Biochemist: The target is a bacterial integrase: MLTSKDISDAKKRLNKPEGHHEHDDCIRIAYEWLDAQTITKSIGSRQYALKHMIERWAGRYVSQSDVEVAAELHPCIRGKYPFFNISSRLTEPSTTRLEAIGQAMTHHNRESHQTKDYSRHEDTAR

The starting antibody Fv is: VH: EVQLVESGGGLVKPGGSLKLSCAVSGFDVGDYYMSWIRQTPENRLEWVASITPYRSITYYPDSVKGRFTISRDNAKNTLFLQMSSLGSEDTAMYYCARVIQLFSGGDVIIYFDYWGPGTSVTVSS VL: DVQMTQSTSSLSASLGDRVTISCRASQDIGRDLNWYQQKPGGTVKLLIYYTSNLHSGVPSRFSGRGSGTDFSLTITNLEREDIATYFCQQHYELPLTFGGGTKLEIK

Modelled complex:
């Protein structure tokens, strides 16, 4: 269960000079995207444009630092950006995950979102 | 209409086990954070378990970790609490509760918006 | 862990009174504080979330305020149905913790 303290502490531990956070909602956006993925035993070797995939799905700019904080906070995610223990067969998260996130769908990034970029779709698996 | 109804409470000997159920209606149990909260004979409220929607990640305080397991069956719309190695300190009224989580200005807001009537657990020799 | 203290365990007041119930956190929790009501023989009901937001169906005579470590619940125009125990609860960090409760009685 993610708490206000968890976000605050993770931001302090991951404070990078070049890695300024956009908005704390962007950390949760990245968290929800990662939560939808199939977890693998080992860290994958395929590179993805993870932040761009997340931004398009959520309709909100998301920094690499936001993704890094979210990955540290998630109990099932291991690895270092962009290499995590997630399946290369990406799951499109349900937009239901975004309904409680105020900054979601506030930018034009959603216009570039393509469901065909995903192998799996959380809405059809429900 | 949201309803939560606990069952499975009773008298159990120290060291024993008990499985509580919470029948949920008015919403899908798999779509919400769900929790168990207990009320001791001294009327203290204690959080004892939570489960996340979707991935079903579980959380416990140290006092019950390793002894209690929260779970759910989405097809039956039912939440469970499996309790083991019970002691007198576990005597309480056990409530099932729905959790709402919101995000606002960097804060994570967490509250229990509906509670069941509870089921009583007594651990006695 | 964050300890929540309600220093007044029992409070007696007259119908129509203004009543204030206090809650203190052992550390700064921002505004991450909820209030619950438990009537005699009844279950627990949410009154207020995130310090000051009234839950659906809660009368406007209930209000909450505070930040940091000091919080209060105020009931104006006290009614007989307000006989209950009131609990505060923090959600800043796990474990989620409750105050000890304040029992409100009508004279």
């Amino acid at each position: 269960m993610l708490t206000s303290k968890d976000i605050s502490d993770a931001k302090k531990r991951l404070n990078k000079p070049e890695g300024h956070h956009e908005h704390d909602d962007c950390i949760r956006i990245a968290y929800e995207w990662l939560d939808a993925q199939t977890i693998t035993k080992s860290i994958g070797s395929r590179q993805y444009a993870l932040k761009h995939m997340i931004e398009r799905w959520a309709g909100r700019y998301v920094s690499q630092s936001d993704v890094e904080v979210a990955a540290e906070l998630h109990p099932c995610i291991r690895g270092k950006y962009p290499f995590f223990n997630i399946s290369s067969r990406l799951t499109e998260p349900s937009t239901t995950r975004l309904e409680a996130i105020g900054q979601a769908m506030t930018h034009h990034n959603r216009e570039s979102h393509q469901t065909k970029d995903y192998s799996r779709h959380e809405d059809t698996a429900r | 209409e949201v309803q939560l109804v606990e069952s499975g409470g009773g008298l159990v000997k120290p060291g024993g086990s008990l499985k509580l159920s919470c029948a949920v209606s008015g919403f899908d149990v798999g779509d919400y954070y769900m929790s168990w909260i207990r009320q001791t004979p001294e009327n203290r409220l204690e959080w004892v378990a939570s489960i996340t929607p979707y991935r079903s990640i579980t959380y416990y305080p140290d006092s019950v970790k390793g002894r209690f397991t929260i779970s759910r069956d989405n097809a039956k719309n039912t939440l469970f609490l499996q309790m083991s190695s019970l002691g007198s300190e576990d005597t309480a009224m056990y409530y099932c509760a729905r959790v709402i989580q919101l995000f606002s200005g960097g804060d994570v807001i967490i509250y229990f918006d509906y509670w069941g009537p509870g089921t009583s657990v007594t651990v006695s020799s | 862990d964050v300890q929540m203290t309600q220093s007044t365990s029992s409070l007696s007041a007259s119908l129509g009174d203004r009543v204030t119930i206090s809650c203190r956190a052992s550390q700064d929790i921002g505004r991450d504080l909820n209030w619950y009501q438990q009537k005699p023989g009844g279950t627990v009901k949410l009154l207020i979330y995130y310090t000051s937001n009234l839950h659906s169906g809660v009368p406007s005579r209930f209000s909450g305020r505070g930040s940091g470590t000091d919080f209060s619940l105020t009931i104006t125009n006290l009614e007989r149905e307000d006989i209950a125990t009131y609990f505060c609860q923090q959600h800043y960090e796990l474990p989620l913790t409750f105050g000890g409760g304040t029992k409100l009685e009508i004279k």

Structural biologist: All the structures and binding outcomes here are computed predictions, not measurements.

Biochemist: Numbering each chain sequentially, with H: for heavy, L: for light and target residues unprefixed, what does H:Tyr54→Lys/H:Gln101→Leu do to affinity?

Structural biologist: It sharply reduces predicted affinity. H:Tyr54 in CDR-H2 rests against Arg97, while H:Gln101 in CDR-H3 only grazes the target. Lysine might repel Arg97, but the mutant has no reliable pose to inspect. The start remains the running best.

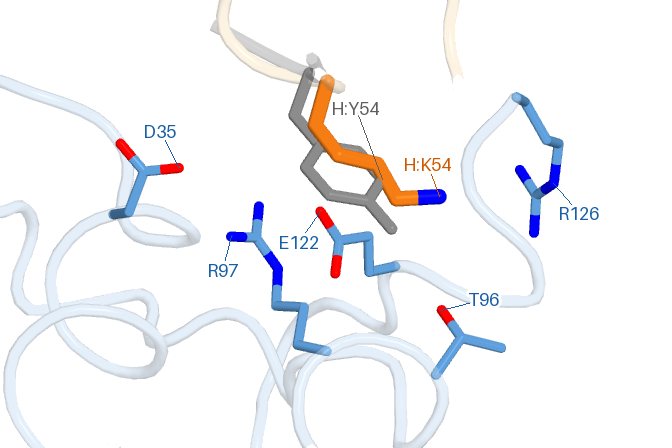
H:Tyr54→Lys near Asp35, Arg97 and Glu122, with the old side chain gray, the new one orange and target residues blue. The close-ups each come from a single predicted structure, whose polar contacts are dashed; some don't hold up in repeat predictions, and the text doesn't count them.

Biochemist: Is it true that H:Leu102→Ile/H:Gly106→Ser would leave binding unaffected?

Structural biologist: Yes, predicted binding is essentially unaffected. In CDR-H3, either side chain at H:102 just brushes Ala100. H:Ser106 adds a backbone hydrogen bond to Asp24, while H:Val108 loses contact with Leu2, perhaps cancelling the gain. Neither swap is kept.

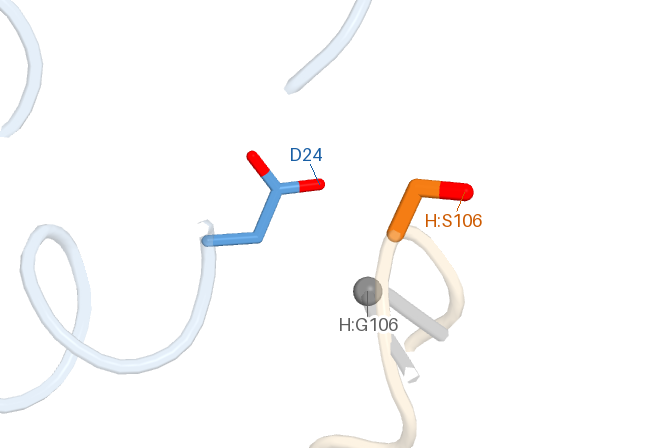
H:Gly106→Ser beside Asp24.

Biochemist: If H:Tyr33→Leu/H:Arg55→Phe were the only difference from the running best, would binding remain the same?

Structural biologist: No, it is predicted to fall steeply. H:Tyr33 in CDR-H1 lies against Met1. H:Arg55 in CDR-H2 forms a salt bridge with Asp35 and hydrogen-bonds to the Asp35 and Gln37 backbones. Phenylalanine can do neither, which may help explain why no dependable pose emerges.

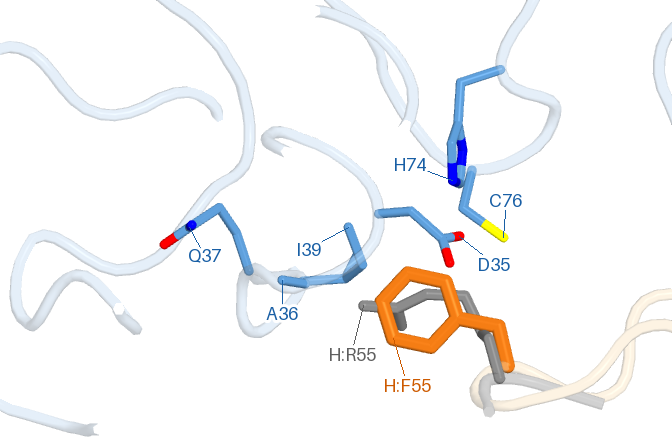
H:Arg55→Phe near Asp35, Gln37 and Ile39.

Biochemist: After H:Tyr59→Phe/H:Phe103→Ile, does the antibody bind more or less avidly?

Structural biologist: Less avidly, the prediction suggests. Without its hydroxyl, H:59 in CDR-H2 still touches Met1 but loses the hydrogen bond to its backbone. H:Ile103 in CDR-H3 retains the Arg28 contact and adds Asp25. Either the missing hydroxyl or the missing ring could matter.

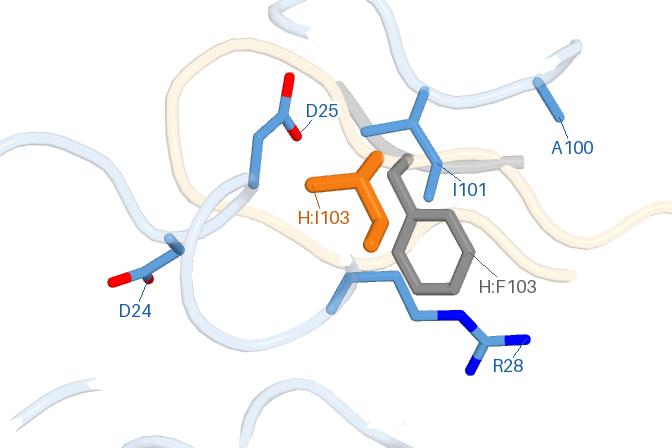
H:Phe103→Ile near Asp25 and Arg28.

Biochemist: Is the H:Ile57→Ser/L:Tyr92→Pro mutant an improvement over the running best?

Structural biologist: No, it's a large predicted step backward, with no trustworthy pose. H:Ile57 in CDR-H2 normally meets Pro75, while L:Tyr92 in CDR-L3 lies along Ser4 and Lys5, its backbone hydrogen-bonding to Thr3 and Lys5. Serine offers less nonpolar surface, and proline may distort that backbone.

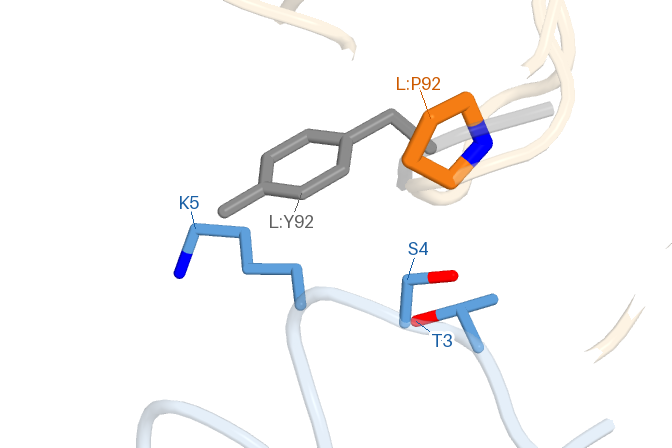
L:Tyr92→Pro beside Thr3, Ser4 and Lys5.

Biochemist: How does H:Ser50→Pro/L:Leu96→Ala compare with the running best?

Structural biologist: It is predicted to underperform badly. Both original residues, in CDR-H2 and CDR-L3, only skim Met1, and the mutant cannot be placed confidently. Such light contacts explain little, though proline might strain the local fold and alanine might leave a cavity.

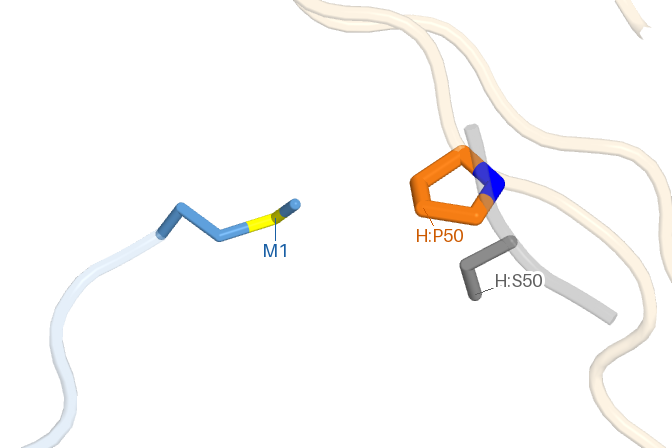
H:Ser50→Pro beside Met1.

Biochemist: What does H:Arg55→His/L:Glu93→Ser do to affinity?

Structural biologist: It reduces predicted affinity. Histidine preserves the hydrogen bonds to the Asp35 and Gln37 backbones but loses the salt bridge, a plausible cost of being mostly uncharged. L:Ser93 in CDR-L3 still meets Lys5. Although H:Leu102 now settles against Ala100, the start stays ahead.

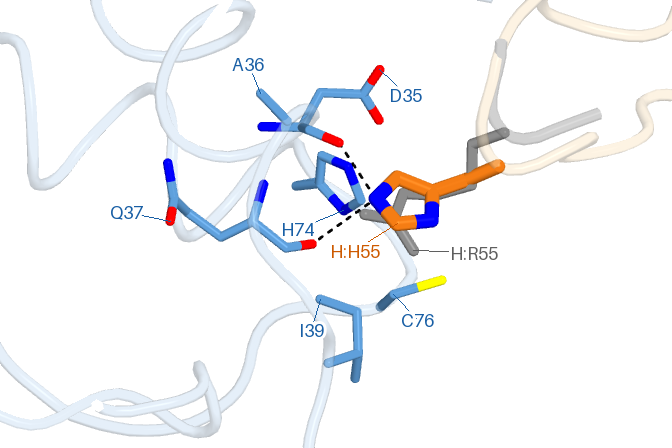
H:Arg55→His near Asp35, Gln37 and Ile39.

Biochemist: Would H:Ser56→Gly/H:Leu102→Ile leave binding unaffected?

Structural biologist: No, predicted binding rises, making this the running best. H:56 in CDR-H2 has no stable target contact before or after, and H:102 gives up its faint touch on Ala100. However, H:Gln101 gains a hydrogen bond to the Leu2 backbone, so the benefit may come indirectly through loop shape.

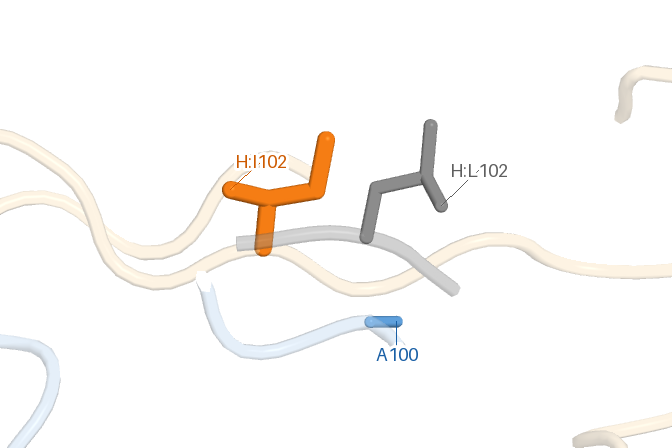
H:Leu102→Ile near Ala100.

Biochemist: With H:Tyr33→Lys/L:Tyr92→Gln added to that running best, would binding remain the same?

Structural biologist: No, computed binding decreases greatly, leaving no convincing pose. The swaps remove the aromatic residues lying against Met1 and against Ser4 and Lys5. Flexible polar side chains may cover this N-terminal stretch poorly, though I can't separate their effects.

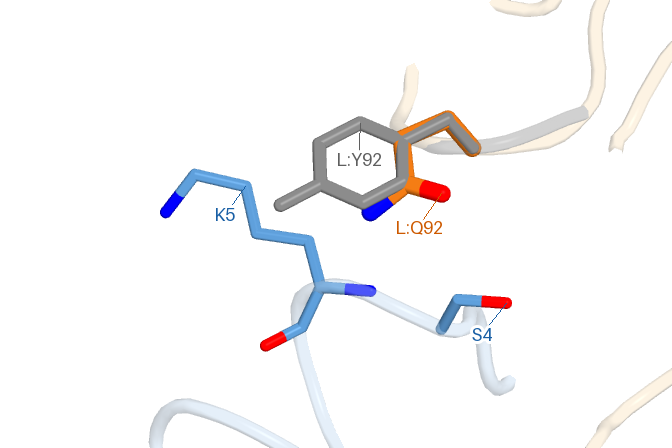
L:Tyr92→Gln beside Ser4 and Lys5.

Biochemist: After H:Tyr54→Thr/H:Asp107→Ser, is binding more or less avid?

Structural biologist: Much less avid, by prediction. Yet threonine still meets Arg97, and H:107 in CDR-H3 still grazes Ser4, so the contacts don't explain it. Both mutants lacking H:Tyr54 fare badly, hinting that its ring suits arginine's flat, charged group.

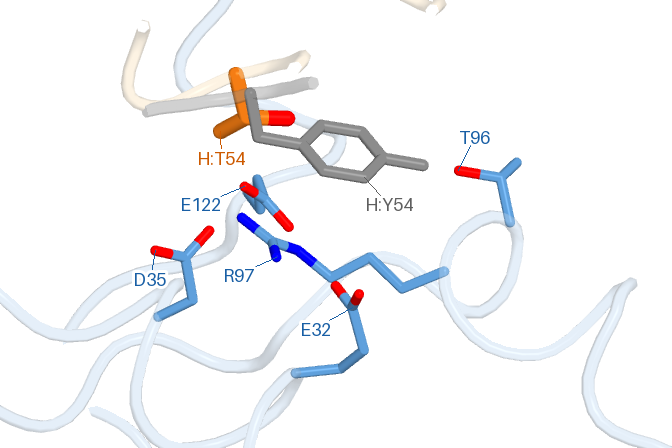
H:Tyr54→Thr near Thr96 and Arg97.

Biochemist: Is H:Phe103→Ile/H:Asp107→Glu an improvement?

Structural biologist: No, it's a predicted step backward. In the running best, H:Phe103 reaches Ile7, Asp24 and Arg28; isoleucine keeps only Arg28. H:107 loses its light touch on Ser4, and the bond from H:Gln101 to Leu2 disappears. Both H:Ile103 mutants lose ground, suggesting that the larger ring fits better.

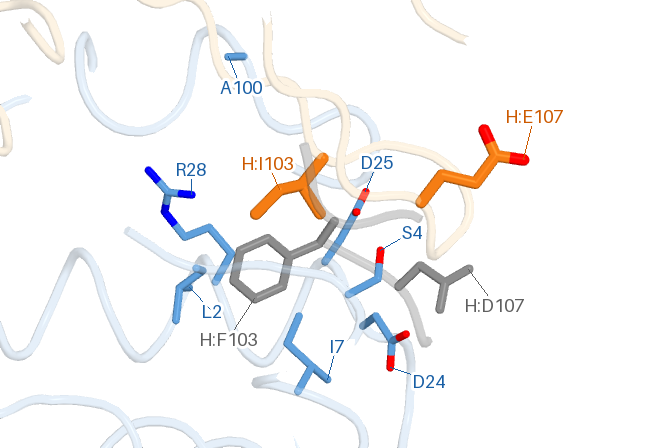
H:Phe103→Ile/H:Asp107→Glu near Ser4, Ile7, Asp24 and Arg28.

Biochemist: Evaluate L:Glu93→Gln/L:Leu96→Phe against the running best.

Structural biologist: It is predicted to outperform it, and both CDR-L3 swaps carry forward. Glutamine keeps the Lys5 contact, while phenylalanine sits against Met1, perhaps filling space that leucine leaves open. H:Phe103 gains contact with Ile101 and backbone-to-backbone hydrogen bonds with Ala100 and Gly102, although H:Val108 lets go of Ser4 and Ile7.

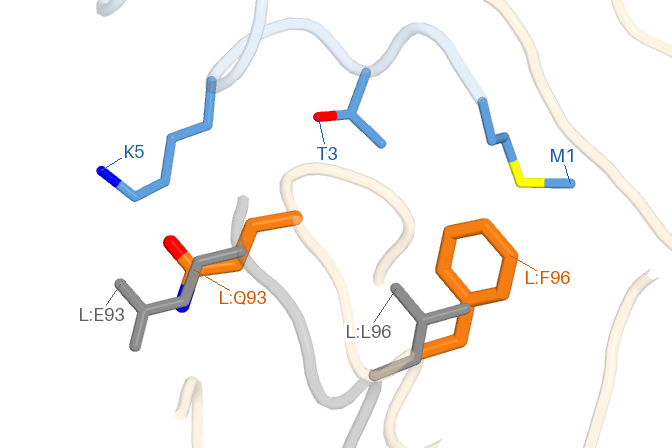
L:Glu93→Gln/L:Leu96→Phe beside Met1, Thr3 and Lys5.

Biochemist: What does H:Arg55→Gly/H:Ile57→Trp do to affinity?

Structural biologist: Predicted affinity drops severely, and the pose becomes uncertain. Glycine removes the side chain that engages Asp35, Gln37 and Ile39, while tryptophan may be too bulky where isoleucine meets Pro75.

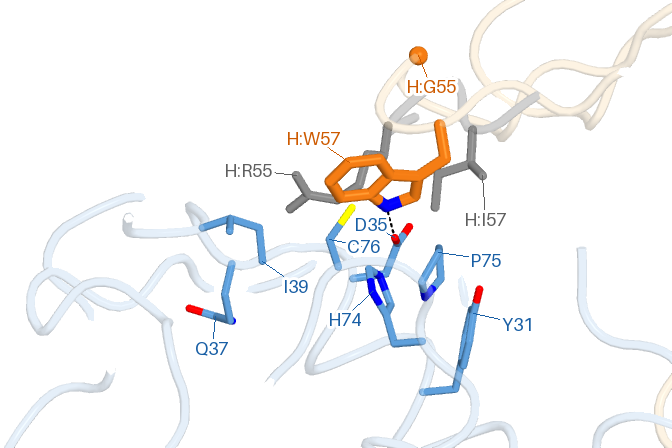
H:Arg55→Gly/H:Ile57→Trp near Asp35, Gln37, Ile39 and Pro75.

Biochemist: Is it true that H:Asp31→Ile/H:Thr52→Ser would leave binding unaffected?

Structural biologist: No, modelled binding rises, and both swaps stay. H:Asp31 in CDR-H1, initially paired with Arg126, has no lasting contact in the running best; isoleucine merely brushes Thr96. H:52 in CDR-H2 has no regular target partner either way, and H:Tyr33 loses a hydrogen bond to Arg28. These contacts leave the gain unexplained.

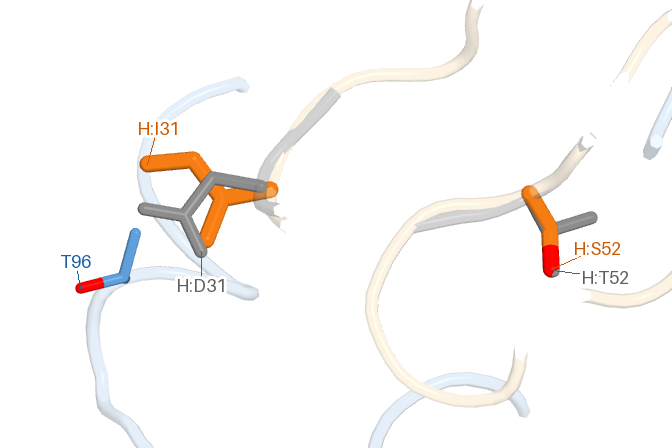
H:Asp31→Ile/H:Thr52→Ser with Thr96.

Biochemist: Which design is best overall?

Structural biologist: That last mutant, predicted to bind far better than the start. It carries H:Asp31→Ile/H:Thr52→Ser/H:Ser56→Gly/H:Leu102→Ile/L:Glu93→Gln/L:Leu96→Phe and reads: VH: EVQLVESGGGLVKPGGSLKLSCAVSGFDVGIYYMSWIRQTPENRLEWVASISPYRGITYYPDSVKGRFTISRDNAKNTLFLQMSSLGSEDTAMYYCARVIQIFSGGDVIIYFDYWGPGTSVTVSS VL: DVQMTQSTSSLSASLGDRVTISCRASQDIGRDLNWYQQKPGGTVKLLIYYTSNLHSGVPSRFSGRGSGTDFSLTITNLEREDIATYFCQQHYQLPFTFGGGTKLEIK

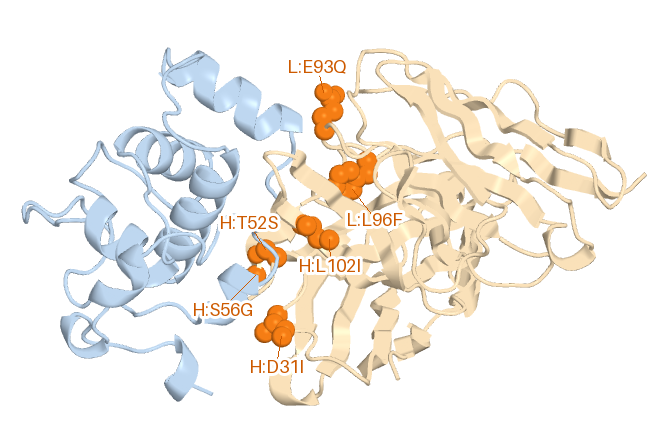
The final complex, with the target pale blue, the binder pale orange and side chains that differ from the start as orange spheres.

Biochemist: What does this target want from a binder?

Structural biologist: The predictions favor aromatic and nonpolar side chains around Met1, supplied by H:Tyr33, H:Tyr59, H:Ile110 and L:Phe96. Hydrogen bonds from H:Tyr59, H:Gln101, L:Asp32 and L:Tyr92 hold the stretch from Met1 to Lys5. Elsewhere, they favor positively charged H:Arg55 at Asp35, aromatic H:Tyr54 at Arg97, nonpolar H:Ile57 at Pro75, and the H:Phe103 ring among Leu2, Ile7, Arg28 and Ile101.

They argue against removing those rings or that charge, and against proline at H:50 or L:92. The gains come from changing lightly engaged positions beside these anchors. Since every mutant pairs two swaps, each individual preference remains an inference.